# Reading a minibinder interface on an M10 metallopeptidase

The starting design is a 71-residue helical minibinder set against a peptidase M10 metallopeptidase domain-containing protein from Myxococcaceae. All structures and changes in binding described here come from computation, not experiment.

Target sequence: MRTLWNRTAAIAMVAALGGLTSPDAQACTRDDCGSGGLNACYNLTGWKWCGITYSGSQHWTSVNVYNHSSISQVPQSWTNLNSPPAAPGNTLYLNTDGSNHSNHDIDYWDANTSDTWWGYTTYPGGIGANNCINRGGAMIQFNLARVTADATWRLWLAEHETGHAVGLGHVCGCSQGRVMNPCTECSNPATLSGCDAQGLTALYP

Starting binder: MVDIFDQKKAKKVVKEFSKIVAESKTKEELRAGLEKLAKDYPKDYVYAVMMMSSIPGMTEEVFEIAYEVLN

The two are predicted to dock like this:
Amino acid sequence: MRTLWNRTAAIAMVAALGGLTSPDAQACTRDDCGSGGLNACYNLTGWKWCGITYSGSQHWTSVNVYNHSSISQVPQSWTNLNSPPAAPGNTLYLNTDGSNHSNHDIDYWDANTSDTWWGYTTYPGGIGANNCINRGGAMIQFNLARVTADATWRLWLAEHETGHAVGLGHVCGCSQGRVMNPCTECSNPATLSGCDAQGLTALYP
Amino acid sequence: MVDIFDQKKAKKVVKEFSKIVAESKTKEELRAGLEKLAKDYPKDYVYAVMMMSSIPGMTEEVFEIAYEVLN
């Protein structure tokens, strides 16, 4: 029996029909744009930032980012997600002017523990109505005891966790070079792929 | 609706999940460990941890098994 997680095609249209609502639970969610988990082009967590700003014929979802981490590649990760190379039509805006605003939607922190994880993302502010991430409510942790010193790998990790914080889930499979690929048998590219960009467009059309 | 705002619980689940992945020697041990974790915590919570944490040892086989157990 196939699960709803393997459904394909047209699902971005259903999510877009909801306007400011989250994607349909069966629509563009955990594996909806490809065959089962490992081969999906992208996966969605089911949660996203809501609250669209309109200006003339343009719109965007603004998300305030603020870095407390010593991982120096975090600002470049914002630049890279704001301008994904294969699908520039998404409307996510990571707002980097943190010096002048009191609300940080995504906060980046360091840990230093003997645990085995490299990084993770959570939503300590909770998930509200329509699967919207509550403002001020996302946190990324990097485990400095585990991360390597390699700048490209650190950029990948920052992009990967930022992808989680905006609603992208894991995919696995080496063939497509996705930033959202956590799998250790693949290279960890620091360049967003077309699949990463398609995921952002599905969340922020 | 998964409620993942409890940082103490999230930290604990990330630690336990990553330990299960690191210590399991067979796919049967991995599956059993994840099934137990999903009884100790809401399944959607453990799924969110799987989909939003970066850990060593997450091979395609490990990810597939975790996805099957937690989906």

The binder's first helix lies against the target's Asp115 to Pro124 stretch. The end of its third helix and the following loop run along the target's Trp118 to Thr121 strand, near His160, Glu161, His164 and His170. Its fourth helix meets the target's Leu38, Cys172 and Glu185.

## 1. Glutamate 60 to lysine

Glu60, in the binder's fourth helix, hydrogen-bonds to the backbone of the target's Gly173 and Cys174, close to the like-charged Glu185. The binder bearing lysine here is predicted to engage the target far less tightly than the running best, which remains the starting design.

No reliable pose emerges. Lysine might seem a good partner for Glu185, but it cannot accept hydrogen bonds from backbone amides, which may matter more.

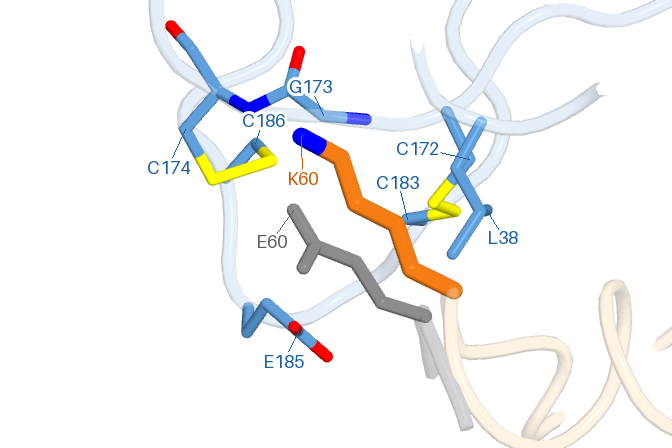
Glutamate 60 to lysine, overlaid on the earlier pose, with the old side chain gray, the new one orange and target residues, including Gly173, Cys174 and Glu185, blue. These views use one predicted model apiece and draw its polar contacts as dashes; a bond that most other predictions lack is treated as absent in the text.

## 2. Methionine 52 to glutamate

Met52 ends the binder's third helix, nestling among the target's Thr45, Trp47, Tyr123 and His164 and pairing backbones with Thr121. With glutamate here, predicted binding suffers greatly, and the mutation is dropped.

The binder cannot be placed with confidence. Burying a charge among these largely uncharged neighbors is probably costly.

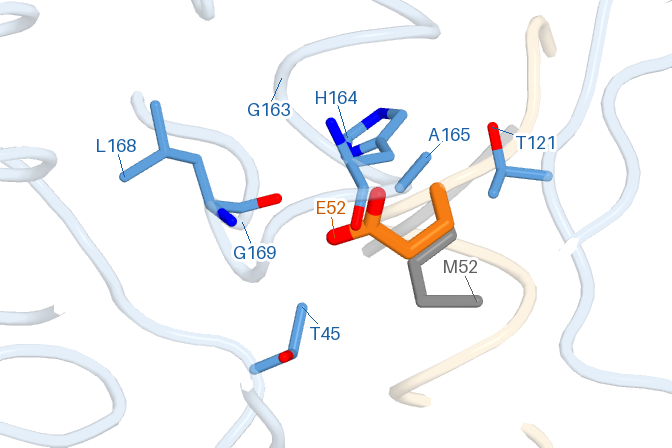
Methionine 52 to glutamate, overlaid on the earlier pose near the target's Thr45, Thr121 and His164.

## 3. Isoleucine 55 to methionine

Ile55, in the binder's loop, rests against the target's Trp117. Following its mutation to methionine, the binder is expected to bind more tightly, and this design becomes the running best.

Met55 touches the same tryptophan, while the binder's Pro56 loses contact with Thr116. The contacts do not explain the gain, though a flexible, unbranched chain may fit the ring better.

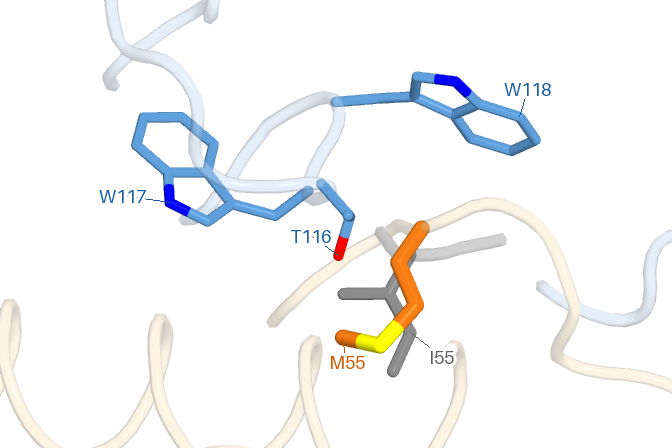
Isoleucine 55 to methionine beside the target's Thr116, Trp117 and Trp118.

## 4. Proline 56 to methionine and methionine 58 to glutamate

In the same binder loop, Pro56 leans on the target's Trp118, and Met58 pairs backbones with Thr184. What these mutations produce is much weaker predicted binding, so neither is kept.

There is no trustworthy pose to inspect. Lost loop stiffness or the added charge could be responsible, and this design cannot separate them.

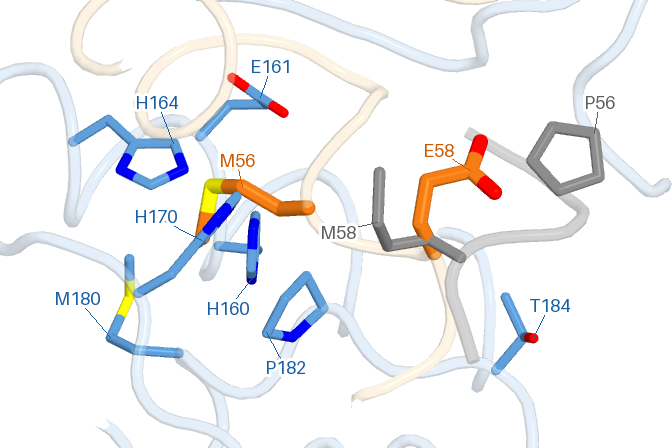
Proline 56 to methionine and methionine 58 to glutamate, overlaid on the earlier pose near the target's His170, Pro182 and Thr184.

## 5. Lysine 15 to glutamate

Lys15, on the binder's first helix, lies against the target's Asp115. Introduced into the running best, glutamate produces a large loss in computed binding and is discarded.

Glu15 puts a negative charge beside Asp115, so repulsion is the likely cause. The binder's Ser18 also leaves Trp117, although its Pro56 regains Thr116.

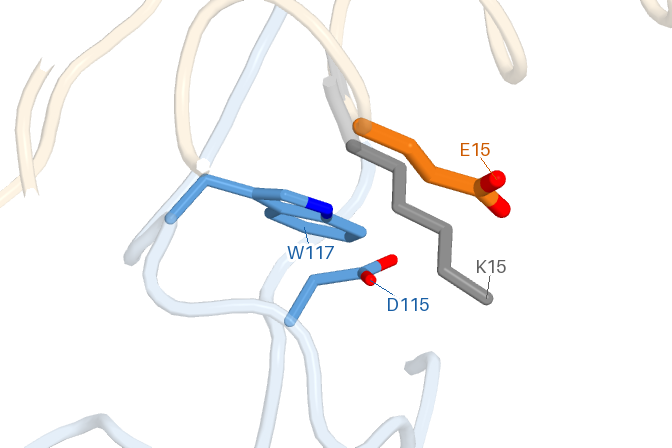
Lysine 15 to glutamate near the target's Asp115 and Trp117.

## 6. Methionine 52 to threonine

The binder's Met52 contacts the target's Thr45, Trp47, Thr121, Tyr123 and His164. The binder bearing threonine here is predicted to engage the target more tightly, and it becomes the running best.

Thr52 gives up Thr45, Trp47 and Tyr123 but keeps the backbone pairing with Thr121 and adds a side-chain hydrogen bond to that residue's backbone. The binder's Ser53 gains a backbone hydrogen bond to His170. Given the glutamate result, this site seems to welcome polarity that is small, neutral and paired.

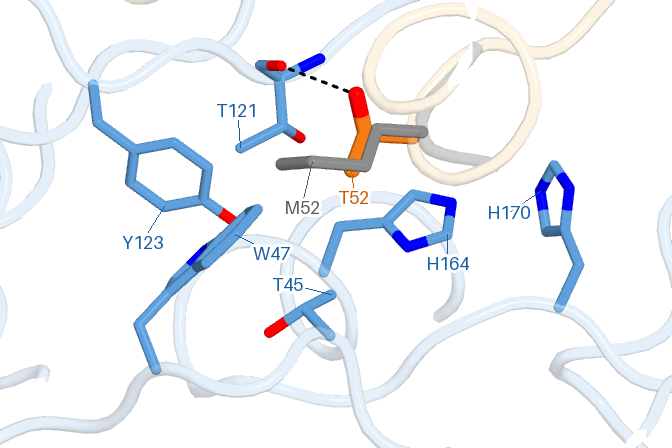
Methionine 52 to threonine among the target's Trp47, Thr121, Tyr123 and His164.

## 7. Serine 53 to threonine

The binder's Ser53 opens the loop, touching the target's Tyr120 and hydrogen-bonding through its backbone to His170. With threonine, predicted binding is essentially unaffected, and serine stays.

Thr53 keeps Tyr120 but loses the His170 bond. The extra methyl group appears tolerated without net benefit.

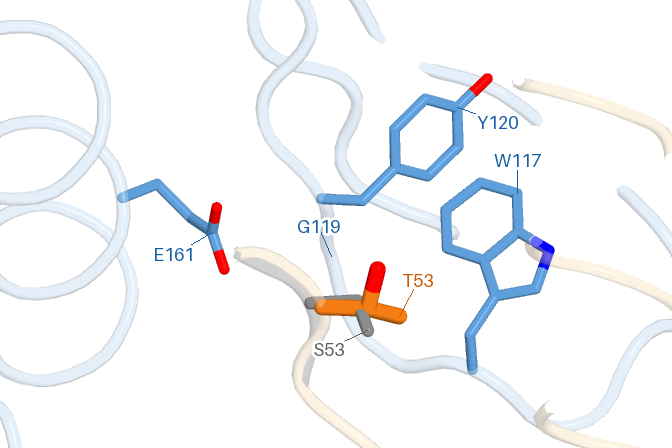
Serine 53 to threonine near the target's Gly119, Tyr120 and Glu161.

## 8. Lysine 15 to arginine

The binder's Lys15 sits against the target's Asp115. Following its mutation to arginine, the binder is expected to bind about as tightly as the running best, which keeps lysine.

Arg15 forms a salt bridge with Asp115. Either positive side chain seems to serve, consistent with the penalty for glutamate.

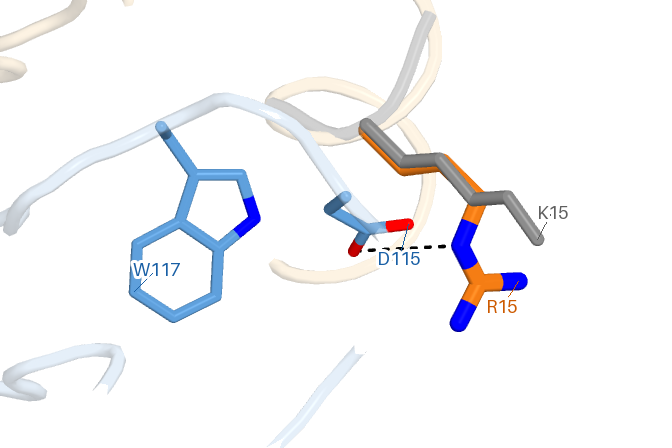
Lysine 15 to arginine near the target's Asp115 and Trp117.

## 9. Proline 56 to phenylalanine

The binder's Pro56 rests on the target's Trp118. What phenylalanine produces here is weaker modelled binding, so proline remains.

Phe56 still meets Trp118 and even adds a backbone hydrogen bond with Thr116. Contacts alone therefore do not explain the loss; proline may help by holding the loop in shape.

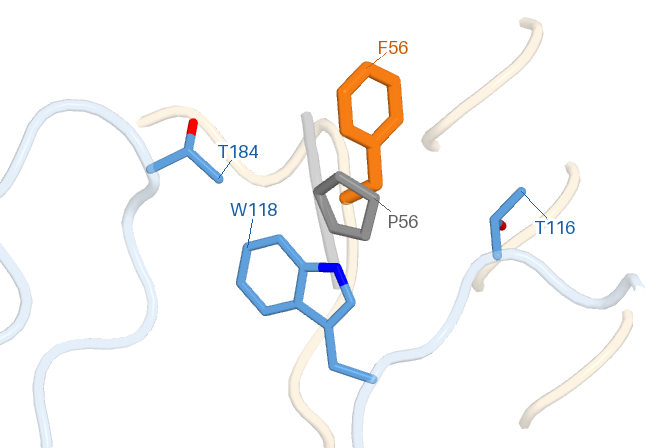
Proline 56 to phenylalanine near the target's Thr116, Trp118 and Thr184.

## 10. Methionine 55 to tyrosine

The binder's Met55 lies on the target's Trp117. Introduced into the running best, tyrosine produces a large predicted loss in binding and is not kept.

Tyr55 still reaches Trp117, but the binder shifts on the target. A rigid ring may be too bulky for this space.

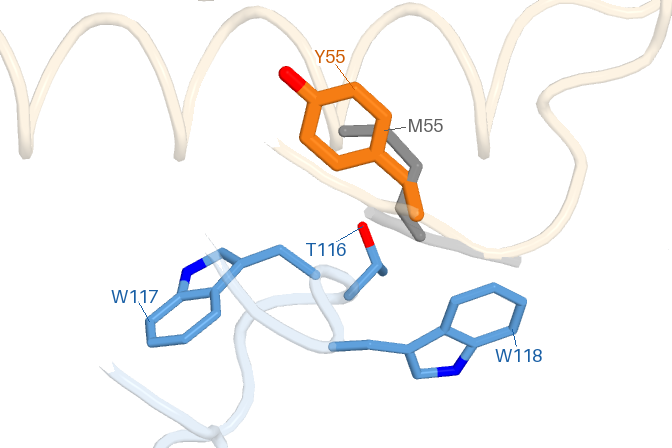
Methionine 55 to tyrosine beside the target's Thr116, Trp117 and Trp118.

## 11. Phenylalanine 63 to methionine

Phe63, in the binder's fourth helix, sits among the target's Leu38, His170 and Pro182. The binder bearing methionine is predicted to engage the target about as tightly as the running best, so phenylalanine stays.

Met63 retains those neighbors and adds Cys183, while the binder's Ala48 reaches Trp47. This patch apparently accepts hydrophobic bulk with or without a ring.

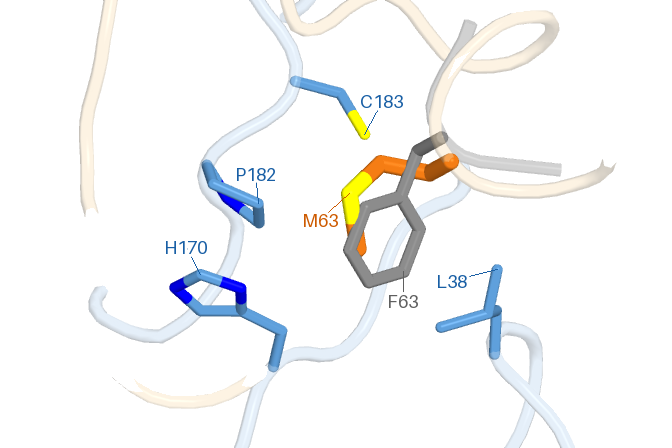
Phenylalanine 63 to methionine among the target's Leu38, His170, Pro182 and Cys183.

## 12. Phenylalanine 5 to tryptophan

Phe5, in the binder's opening loop, touches the target's Trp5, Trp47, Tyr123, Gly126 and Ile127. With tryptophan, computed binding is largely unaffected, and the running best stands.

The new ring trades all those neighbors for the target's Thr122. That this costs so little suggests the original contacts are not essential.

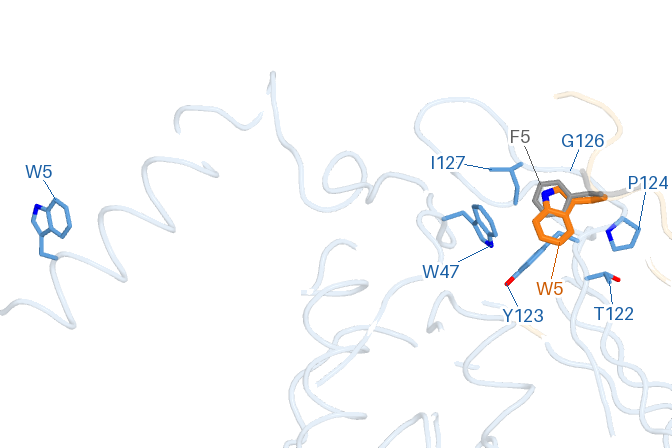
Phenylalanine 5 to tryptophan near the target's Trp47, Thr122, Tyr123 and Ile127.

## 13. Valine 14 to glutamate and lysine 15 to isoleucine

On the binder's first helix, Val14 meets the target's Trp117 and Tyr120, and Lys15 meets Asp115. Following both mutations, the binder is expected to bind far less tightly, and both are dropped.

Glu14 holds a charge against the aromatic rings, while Ile15 only grazes Asp115. The binder's Ser18 loses its Thr116 and Trp117 contacts, and its Thr52 loses backbone pairing with Thr121, despite some gains elsewhere. Either mutation could be responsible.

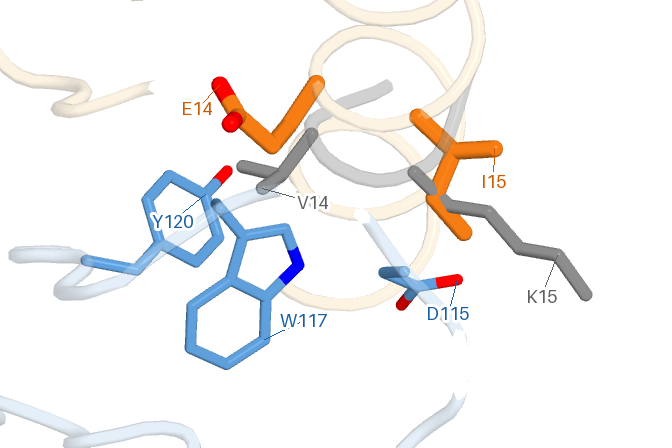
Valine 14 to glutamate and lysine 15 to isoleucine near the target's Asp115, Trp117 and Tyr120.

## 14. Methionine 51 to lysine

Met51, in the binder's third helix, lies against the target's Gly169 and His170, with a backbone hydrogen bond to His164. What lysine produces is weaker predicted binding, so methionine is retained.

Lys51 turns to Trp47 and the backbone of Thr45. The binder moves, its Met50, Ser53 and Ser54 losing contacts with His170, Tyr120 and Trp118, respectively. Methionine probably helps seat this whole segment.

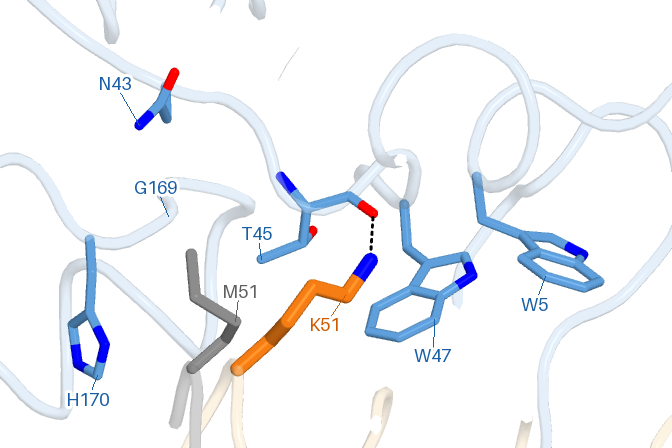
Methionine 51 to lysine near the target's Thr45, Trp47, Gly169 and His170.

## 15. Aspartate 44 to arginine

Asp44, earlier in the binder's third helix, touches the target's Trp5. Introduced into the running best, arginine produces no net change in predicted binding and is not adopted.

Arg44 finds no lasting partner, though the binder's Ala48 gains Trp47. Tolerance of a charge reversal suggests a peripheral position.

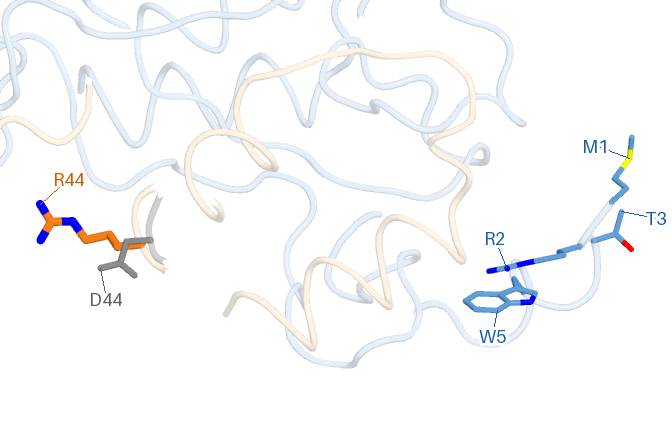
Aspartate 44 to arginine near the target's Met1, Arg2, Thr3 and Trp5.

## 16. Methionine 55 to phenylalanine

The binder's Met55 contacts the target's Trp117. The binder bearing phenylalanine is predicted to engage the target much less tightly than the running best, which keeps methionine.

Phe55 maintains the contact, but the binder's Ser18 loses its own with Trp117. Since tyrosine fares similarly, the ring itself, rather than tyrosine's hydroxyl, is the likely problem.

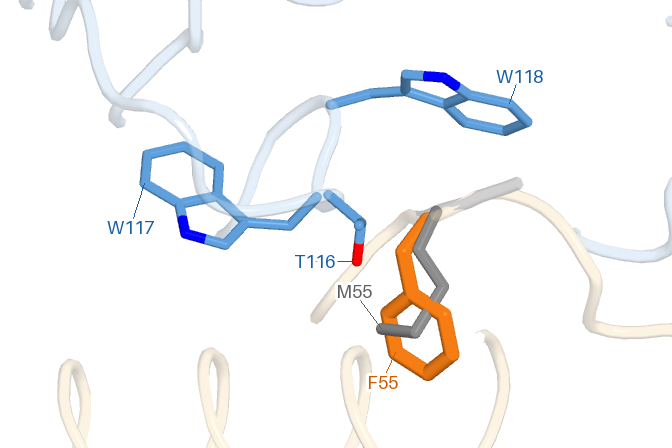
Methionine 55 to phenylalanine beside the target's Thr116, Trp117 and Trp118.

## 17. Phenylalanine 5 to glycine and lysine 11 to glutamate

The binder's Phe5 contacts the target's Trp5, Trp47, Tyr123, Gly126 and Ile127, while its Lys11, on the first helix, only brushes Tyr120. With both mutations, predicted binding improves, giving a new running best.

Gly5 skims Tyr123, Pro124 and Gly126, and Glu11 stays marginal. The binder's Ile4 now settles against Tyr123 and Ile127, and its Gln7 against Thr122. Removing the ring may let these neighbors approach, but neither mutation is tested alone, so the credit belongs to the pair.

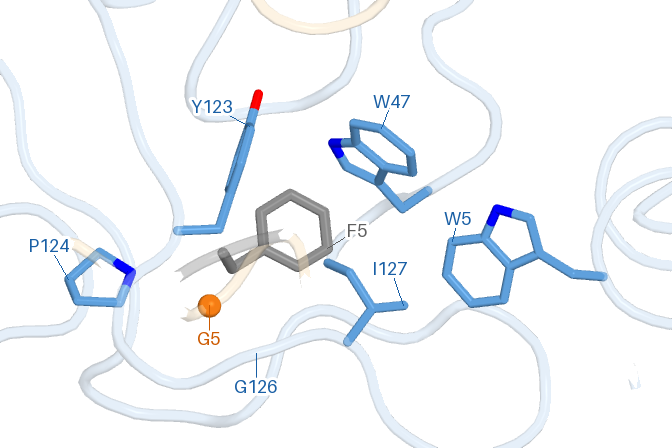
Phenylalanine 5 to glycine near the target's Trp47, Tyr123, Pro124 and Ile127.

## The resulting design

Design 17 is the overall best, carrying phenylalanine 5 to glycine, lysine 11 to glutamate, methionine 52 to threonine and isoleucine 55 to methionine. It is predicted to bind far better than the start, with a confidently modelled interface.

Final binder: MVDIGDQKKAEKVVKEFSKIVAESKTKEELRAGLEKLAKDYPKDYVYAVMMTSSMPGMTEEVFEIAYEVLN

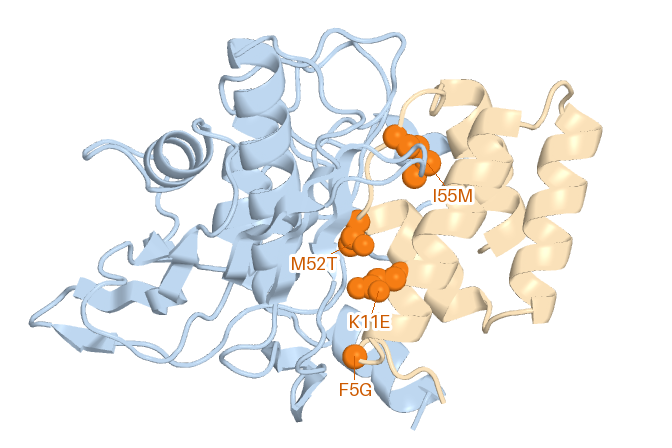
The final complex, with the target pale blue, the binder pale orange and side chains that differ from the start as orange spheres.

## What this target wants from a binder

The predictions favor an interface centered on binder positions 51 to 56: methionine at 51 against the target's His170, a small neutral hydrogen-bonding residue at 52 beside Thr121, serine or threonine at 53, flexible methionine at 55 on Trp117, and proline at 56 on Trp118. The binder's Ser54, never varied, hydrogen-bonds to the target's strand, His160 and Glu161.

On the flanks, they favor a positive charge at binder position 15 facing the target's Asp115, glutamate at 60 near Cys172, and a substantial hydrophobic residue at 63 by Leu38. Valine is the safer choice at 14. Position 44 appears permissive, and 5 needs no ring, at least alongside Glu11.

The predictions disfavor glutamate at binder positions 15 or 52, lysine at 51 or 60, aromatic rings at 55, and phenylalanine at 56. Throughout, matching shape and charge appears to matter more than adding contacts.